Scientist: How does a small helical protein grip a surface where exposed hydrophobic side chains lie beside charged ones? That is the problem at this site on a JAB1/MPN/MOV34 metalloenzyme domain-containing protein from an Acidobacteriota bacterium.

The target sequence is: MRQEVIVEVIAHAKREIPNECCGLLLGFSDDIDEAYPARNVSASATRFLIDPADHFDAIRHARASGRSVRGAYHSHPRGPSAPSETDAAAMTDPTLLHLIVSLQDAEPRISLFEWARGNFVAVDLVPEP

The starting minibinder is: SSREKLESVINVIKSLDEQKGLSAKEFVEIARLIKSLNEEDLEELYKEAKKKLKEIEKNEELKEVIEMLRAFLSFIQGLIFEKKN

Predicted starting complex, target first:
Amino acid sequence: MRQEVIVEVIAHAKREIPNECCGLLLGFSDDIDEAYPARNVSASATRFLIDPADHFDAIRHARASGRSVRGAYHSHPRGPSAPSETDAAAMTDPTLLHLIVSLQDAEPRISLFEWARGNFVAVDLVPEP
Amino acid sequence: SSREKLESVINVIKSLDEQKGLSAKEFVEIARLIKSLNEEDLEELYKEAKKKLKEIEKNEELKEVIEMLRAFLSFIQGLIFEKKN
């Protein structure tokens, strides 16, 4: 995952306080190279639902350059960078990576997950320059 | 009526592969119809959309259609979750 993706996701999360932010992660296979911000139609500090028009635009944007949607991200303004019970219950696409940003502390924390055998499983996040 | 809206959306979902997806305008209109459905109709739509996904998910020629269908499934599931809140 490119460092600029992480920078953009954190900036987006800060802009949306006190609400959760959300969006898509675009790229080639496991090479995520773009954060695609979306509107959170839940407008909530504790839940998110990606705007379907923004989701569609992300699909078309990625396809125009031979890329695809590889993941999704959201923020926890007042919680840890770990999936909540709500996040697990709302899981619909087991093929995507999931990036969670926590702003509960002064320094943002970010964690990456995949879905495996009915659970979120932490994945090493190694930013690329 | 809700029932007429449900049937319209199901018909669009069932024909996604033949039409090779939707235009931006069509996608937004379908999303608006989906948002207007009650919980029972949303659950029925989810089942039909999952059935369609199962039929086409291995077709390499339909990657964009599959992504659109997964976007609809995500939106439907999110709406169902909000109504059960």
């Amino acid at each position: 995952m490119r460092q600029e993706v992480i920078v953009e996701v954190i900036a987006h999360a800060k802009r949306e306080i006190p609400n959760e932010c959300c969006g898509l992660l675009l790229g080639f296979s496991d090479d995520i190279d773009e954060a695609y911000p979306a509107r959170n139609v839940s407008a909530s500090a504790t839940r998110f639902l990606i705007d379907p028009a923004d989701h569609f635009d992300a699909i078309r944007h990625a396809r125009a350059s031979g890329r695809s949607v590889r993941g999704a991200y959201h923020s926890h303004p007042r919680g840890p960078s770990a999936p909540s019970e709500t996040d697990a219950a709302a899981m619909t696409d087991p093929t995507l990576l999931h990036l969670i940003v926590s702003l509960q502390d002064a320094e943002p924390r970010i964690s990456l997950f995949e879905w495996a055998r009915g659970n979120f499983v932490a994945v090493d996040l190694v930013p690329e320059p | 009526s809700s029932r007429e809206k449900l049937e319209s959306v199901i018909n669009v979902i069932k024909s996604l592969d033949e039409q090779k997806g939707l235009s931006a305008k069509e996608f937004v209109e379908i999303a608006r119809l989906i948002k207007s459905l009650n919980e029972e109709d949303l659950e029925e739509l989810y089942k039909e959309a999952k059935k369609k996904l199962k039929e086409i998910e291995k077709n390499e020629e339909l990657k964009e259609v599959i992504e659109m269908l997964r976007a609809f499934l995500s939106f439907i599931q999110g709406l169902i979750f909000e109504k059960k809140n």

Colleague: The binder's second and fourth helices face the site, which includes the target's L49, P52, F56 and I59, with R60, R63 and D93 nearby. All structures and binding outcomes here are computed, not measured. Each step is made on the best design so far and compared with it.

Scientist: Is the binder with L73Y and S74R predicted to be better?

Colleague: No, predicted much worse. Both larger side chains rest against the target's T92, which the originals only graze, but binder E67 loses its hydrogen bond to the backbone of target V69. The added bulk may shift the helix, though neither replacement can be singled out.

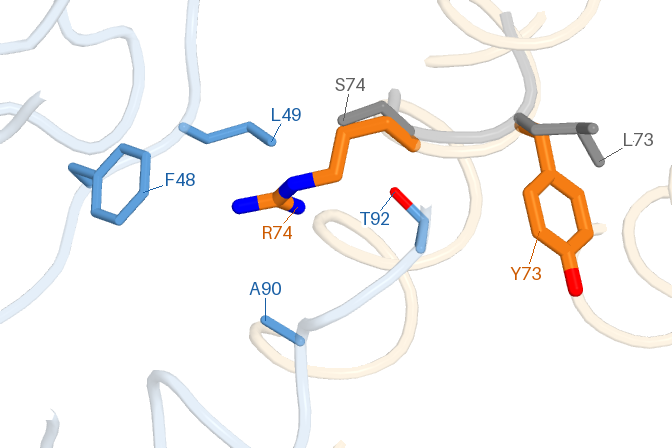
S74R and L73Y near target L49, A90 and T92, with old side chains in gray, new ones in orange and target residues in blue. Only one of the repeated predictions is pictured each time, with dashes for its possible hydrogen bonds; the text goes by what most predictions agree on, which may be fewer bonds.

Scientist: Up, down or flat: how does E64D affect predicted binding?

Colleague: Sharply down. Glutamate forms a salt bridge with target R60, while aspartate, one carbon shorter, pairs with target R63 instead. Binder E67's hydrogen bond disappears again. The charge is unchanged, so reach appears to matter.

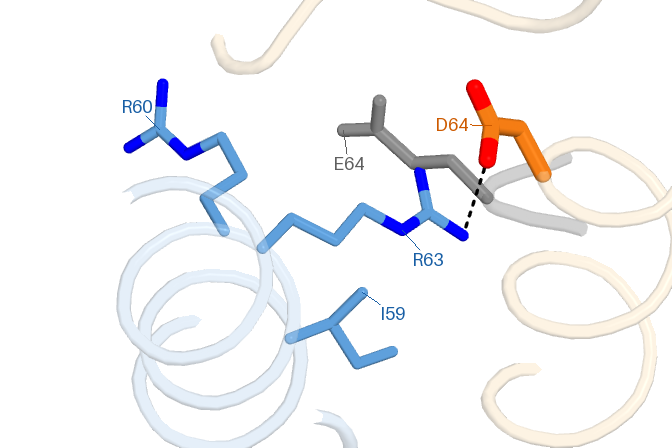
E64D beside target I59, R60 and R63.

Scientist: How would you characterise F27Q with K63E?

Colleague: Impaired binding, as modelled. Glutamine stays against target F56 and hydrogen-bonds to R60, but gives up the ring's contact with P52. The new glutamate pairs with target R63, while binder E64 loses its bridge to R60. The polar gains apparently don't cover the losses.

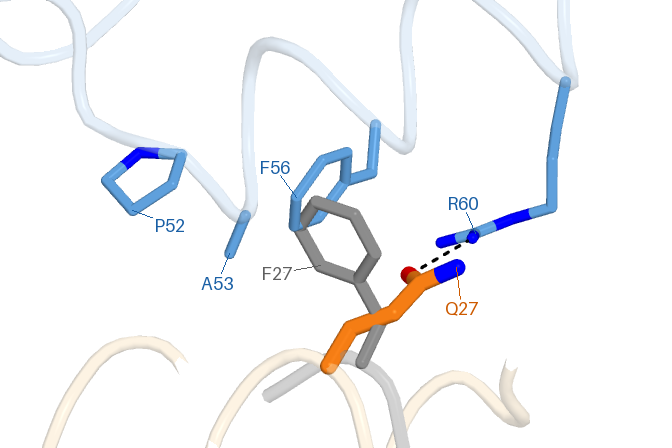
F27Q with target P52, A53, F56 and R60.

Scientist: What happens when the binder carries V28I and E67R?

Colleague: Predicted binding deteriorates greatly. Isoleucine sits more closely against target A53. Arginine still lies on target I59 but loses the hydrogen bond to V69. It also brings positive charge near target R63, a plausible further cost.

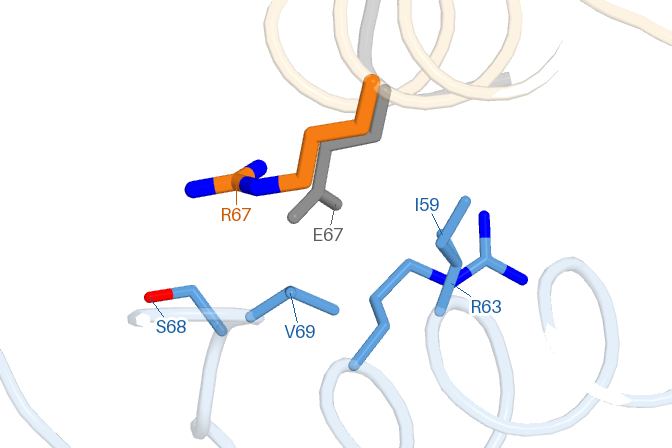
E67R among target I59, R63, S68 and V69.

Scientist: Is the variant with S74N and F81Q predicted to be the better binder?

Colleague: Yes, predicted better, and it becomes the best design so far. Like serine, asparagine brushes target L49 and T92, and it also comes near I50 and H55. Glutamine rests on target A89, whereas phenylalanine rests on T86. Polar side chains may suit this edge, but the credit belongs to the pair.

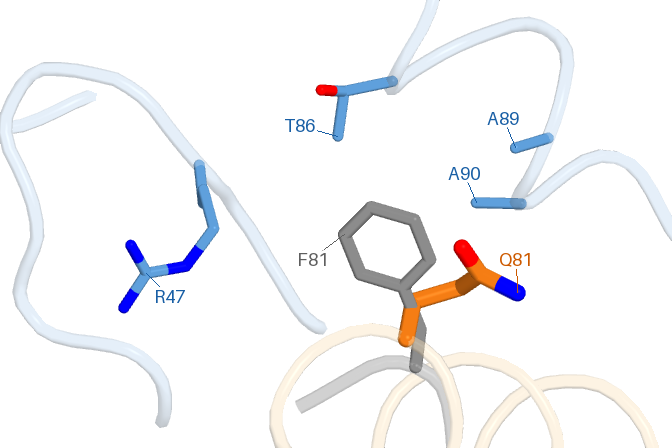
F81Q near target R47, T86, A89 and A90.

Scientist: Does A24G send the prediction up, down or nowhere?

Colleague: It stays flat. Alanine's methyl group lies against target F56, and glycine hardly reaches the ring. That small contact seems dispensable, but with no gain, alanine stays.

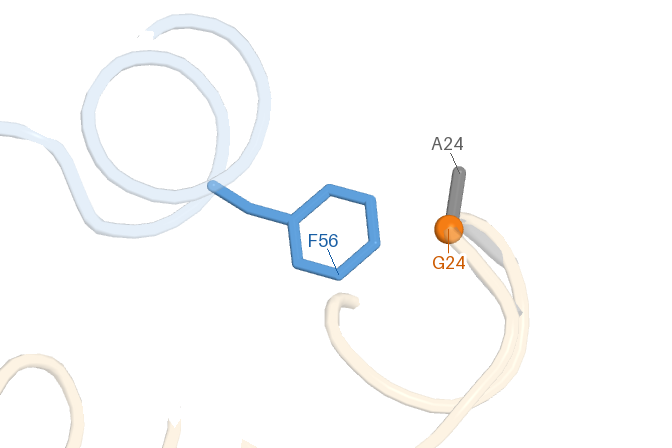
A24G beside target F56.

Scientist: What is the outcome of E64M with F75H?

Colleague: Weaker predicted binding. Methionine settles against target F56 and I59 but cannot keep the salt bridge to R60. Histidine retains phenylalanine's contact with target P52 and loses L49. Either the missing charge or the smaller, more polar ring could be responsible.

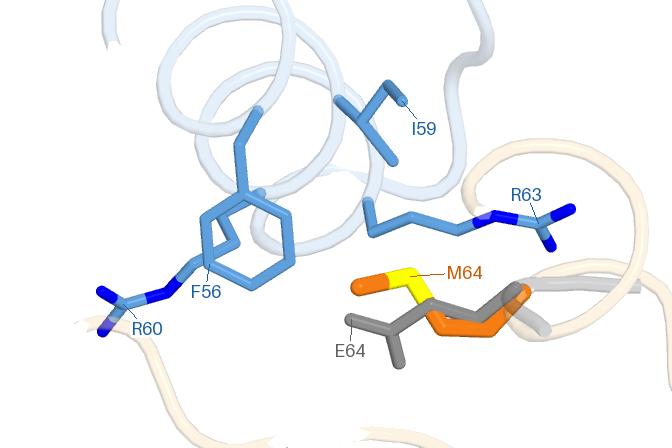
E64M with target F56, I59, R60 and R63.

Scientist: What happens to binding with A71G and F75L?

Colleague: It is predicted to fall steeply, and the binder can no longer be placed reliably. Beforehand, alanine sits against target H55 and phenylalanine spans L49 and P52. Both replacements remove hydrophobic surface, and glycine tends to loosen helices, but there are no trustworthy new contacts to check those explanations against.

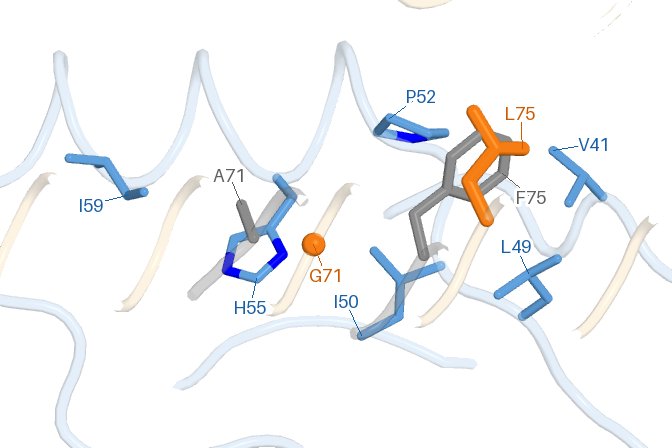
F75L and A71G with target L49, I50, P52, H55 and I59.

Scientist: Is A24V with E64D predicted to bind better?

Colleague: No, far worse. Valine extends alanine's contact from target F56 to R60, while aspartate again pairs with target R63 in place of R60. Since E64D alone brings a large predicted loss, it is the likelier cause.

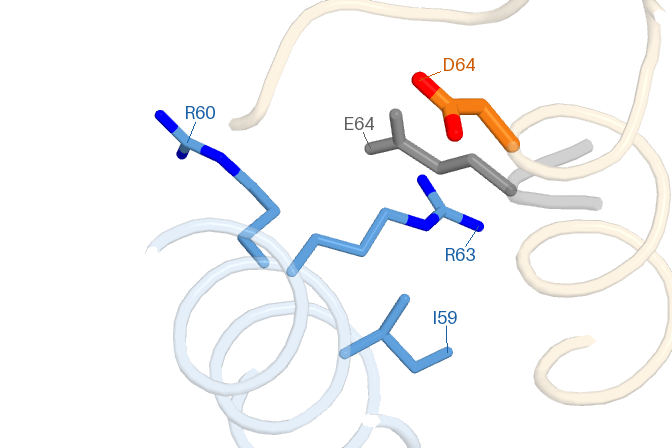
E64D near target I59, R60 and R63.

Scientist: Up, down or flat for A24V with K63M?

Colleague: Down, in the prediction. Here valine only skims target F56 and R60, losing alanine's closer fit on the ring. Methionine, like the lysine it replaces, scarcely meets target R63. These small differences don't clearly explain the decline.

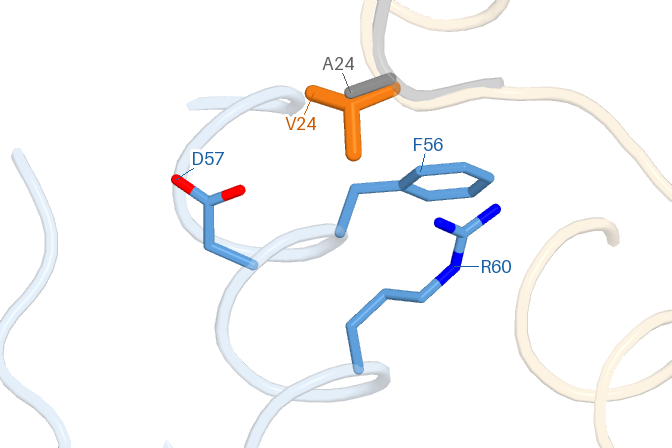
A24V beside target F56, D57 and R60.

Scientist: How would you describe the effect of M68I and Q77K?

Colleague: Improved predicted binding, so both are carried forward. Isoleucine takes over methionine's contact with target F56. Lysine lies along target A90 and T92 as glutamine does, but without its hydrogen bond to the A89 backbone. A less flexible side chain against F56 might help, though the contacts reveal no obvious gain.

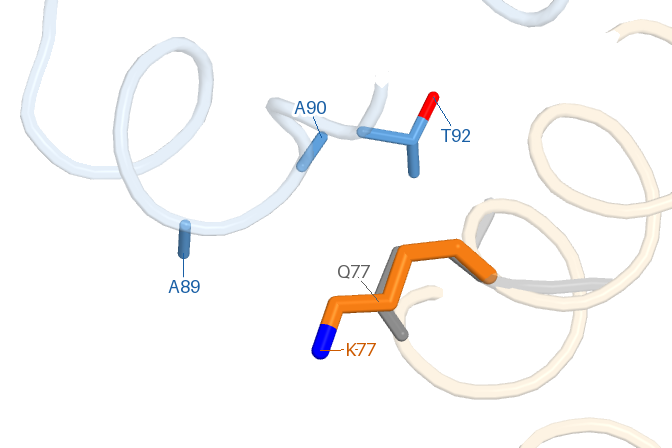
Q77K alongside target A89, A90 and T92.

Scientist: What happens when the binder carries E67T and L73I?

Colleague: Binding probably deteriorates. At this stage, glutamate lies on target I59, pairs with R63 and hydrogen-bonds to the V69 backbone. Threonine keeps only the first contact. Isoleucine and binder N74 now engage target T92, but binder L22 loses its backbone hydrogen bond to target R60, and binder K77 leaves target A90.

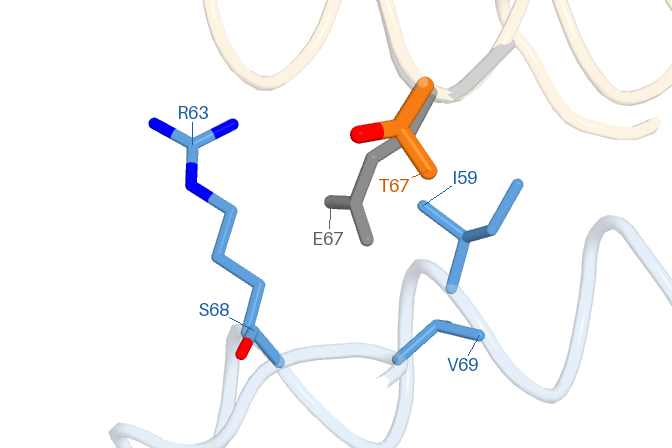
E67T with target I59, R63, S68 and V69.

Scientist: Is E67V on its own predicted to be better?

Colleague: No, predicted worse. Valine also holds on to target I59 while giving up both polar links, and binder L22 and E64 lose their bonds to target R60. This single replacement suggests that hydrophobic contact is not enough here, and that the carboxylate helps hold its neighbours in position.

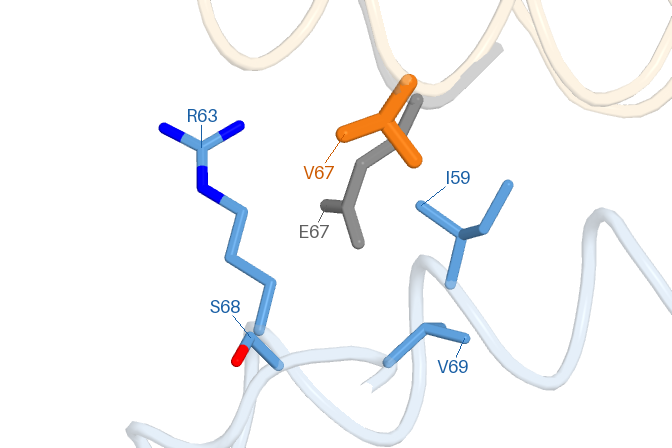
E67V among target I59, R63, S68 and V69.

Scientist: Which way does binding move with F27K and E67Y?

Colleague: Far down, as computed, and no dependable bound arrangement emerges. The pair removes the ring covering target P52 and F56 along with the carboxylate linking target R63 and V69. Losing both is a plausible cause, but where the new side chains sit is uncertain.

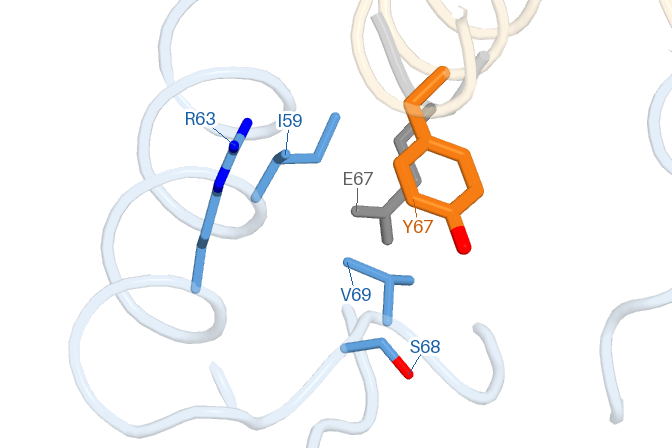
E67Y near target I59, R63, S68 and V69.

Scientist: How would you characterise E67G with R70A?

Colleague: Severely impaired binding, by prediction. Glycine loses glutamate's polar links and is almost out of reach of target I59. Alanine only grazes target D93, where arginine forms a salt bridge. Both shrink the interface, and their separate costs are unknown.

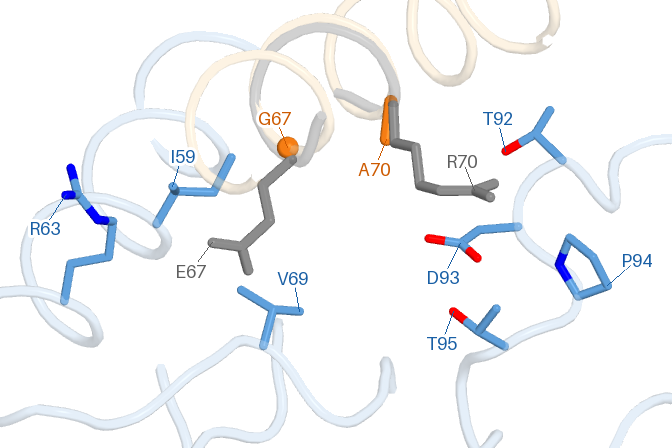
E67G and R70A with target I59, R63, V69, T92 and D93.

Scientist: What happens to binding with A24R?

Colleague: It probably improves, giving a new best design so far. Arginine keeps alanine's contact with target F56 and reaches on to a salt bridge with D57. Binder Q81 also gains contact with target A90. A long, positive side chain seems to earn something that glycine, alanine and valine cannot.

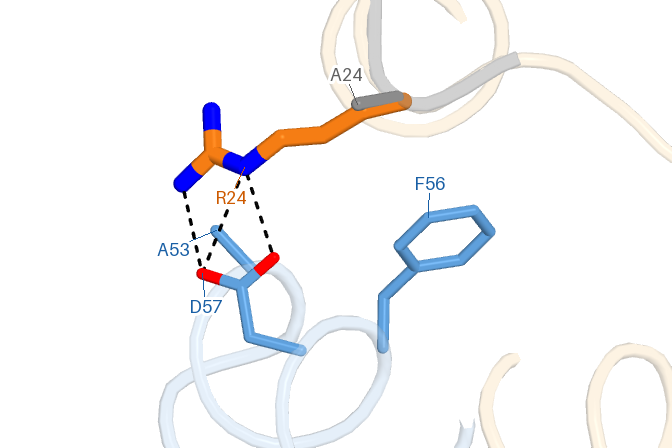
A24R beside target A53, F56 and D57.

Scientist: Is the variant with R70Y and E82N predicted to be better?

Colleague: No, predicted comparable, so it isn't kept. Tyrosine gives up the salt bridge to target D93 but spreads over T92, D93 and P94. Asparagine hydrogen-bonds to target R47 instead of glutamate's partner, S42, and binder Q81 leaves target A89. Broader packing may offset the lost charge pair.

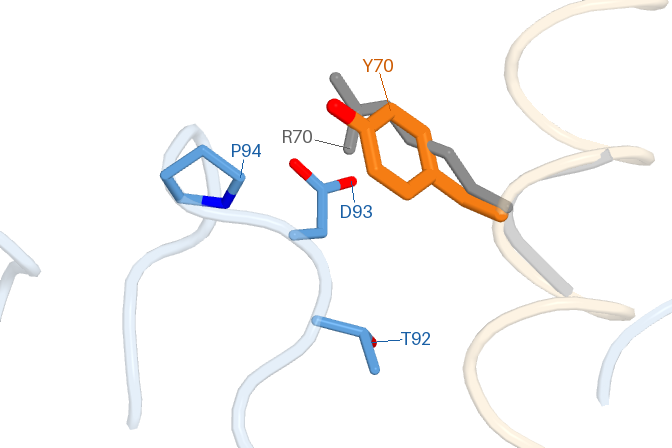
R70Y with target T92, D93 and P94.

Scientist: Up, down or flat for S23D with F75Y?

Colleague: Flat in the model, and neither is adopted. Aspartate stays on the fringe of target F56 and R60, as serine does. Tyrosine covers target L49 and P52 just like phenylalanine, suggesting there is room for its hydroxyl.

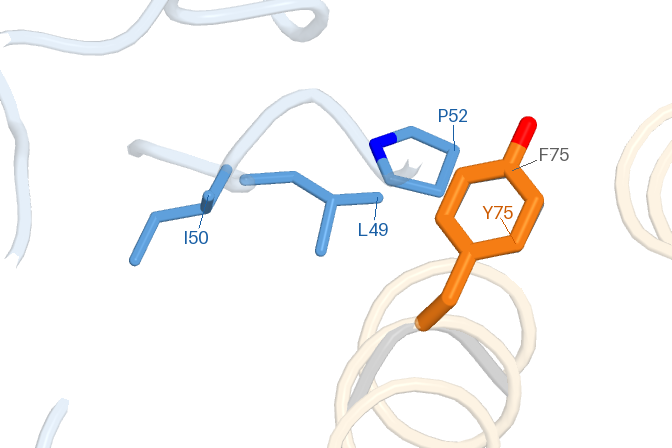
F75Y near target L49, I50 and P52.

Scientist: What is the outcome of K77L?

Colleague: Essentially unchanged predicted binding, so lysine stays. Leucine rests on the same target residues, A90 and T92. Lysine's contribution here may therefore come more from its hydrocarbon stem than from its charge.

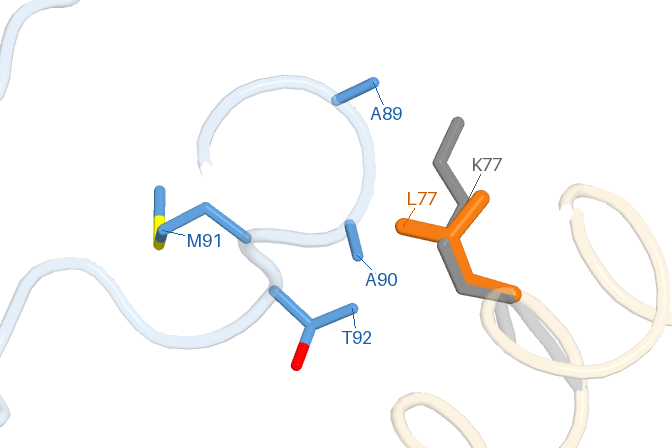
K77L alongside target A89, A90 and T92.

Scientist: Which design comes out best overall?

Colleague: The one carrying A24R, M68I, S74N, Q77K and F81Q. It is predicted to bind far better than the starting design, and its interface is modelled with confidence.

Its sequence is: SSREKLESVINVIKSLDEQKGLSRKEFVEIARLIKSLNEEDLEELYKEAKKKLKEIEKNEELKEVIEILRAFLNFIKGLIQEKKN

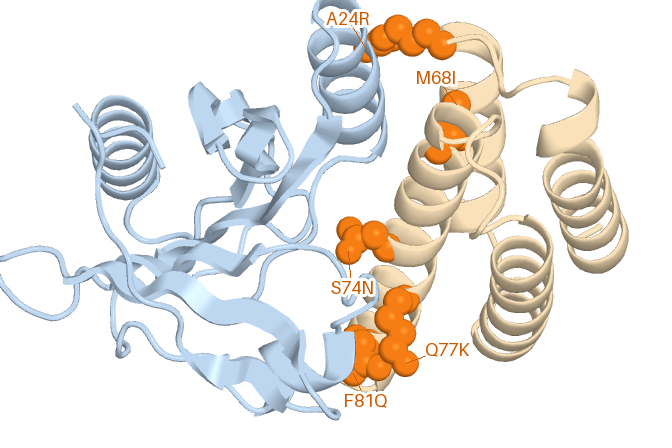
The whole final complex, with the target in pale blue, the binder in pale orange and side chains that differ from the start as orange spheres.

Scientist: So what does this target want from a binder?

Colleague: The predictions favor a hydrophobic centre bordered by charges with enough reach. Binder F27 and I68 cover target F56, binder F27 and F75 meet target P52, and binder F75 and L79 cover target L49. Binder A71 fits against target H55. A large aromatic ring appears to suit positions 27 and 75, although that evidence comes from paired replacements.

The clearest predicted preferences are for three charged binder residues: E64 to reach target R60, E67 to link target R63 and the V69 backbone, and R24 to pair with target D57. There seems to be more freedom elsewhere. Position 70 tolerates arginine or tyrosine over target D93, position 77 accepts lysine or leucine, and the polar N74 and Q81 are favored as a pair.

The predictions argue against shortening E64, removing the carboxylate of E67, stripping hydrophobic surface from the centre, or placing bulky side chains at 73 and 74 together. An added contact seldom appears to repay the loss of those polar anchors.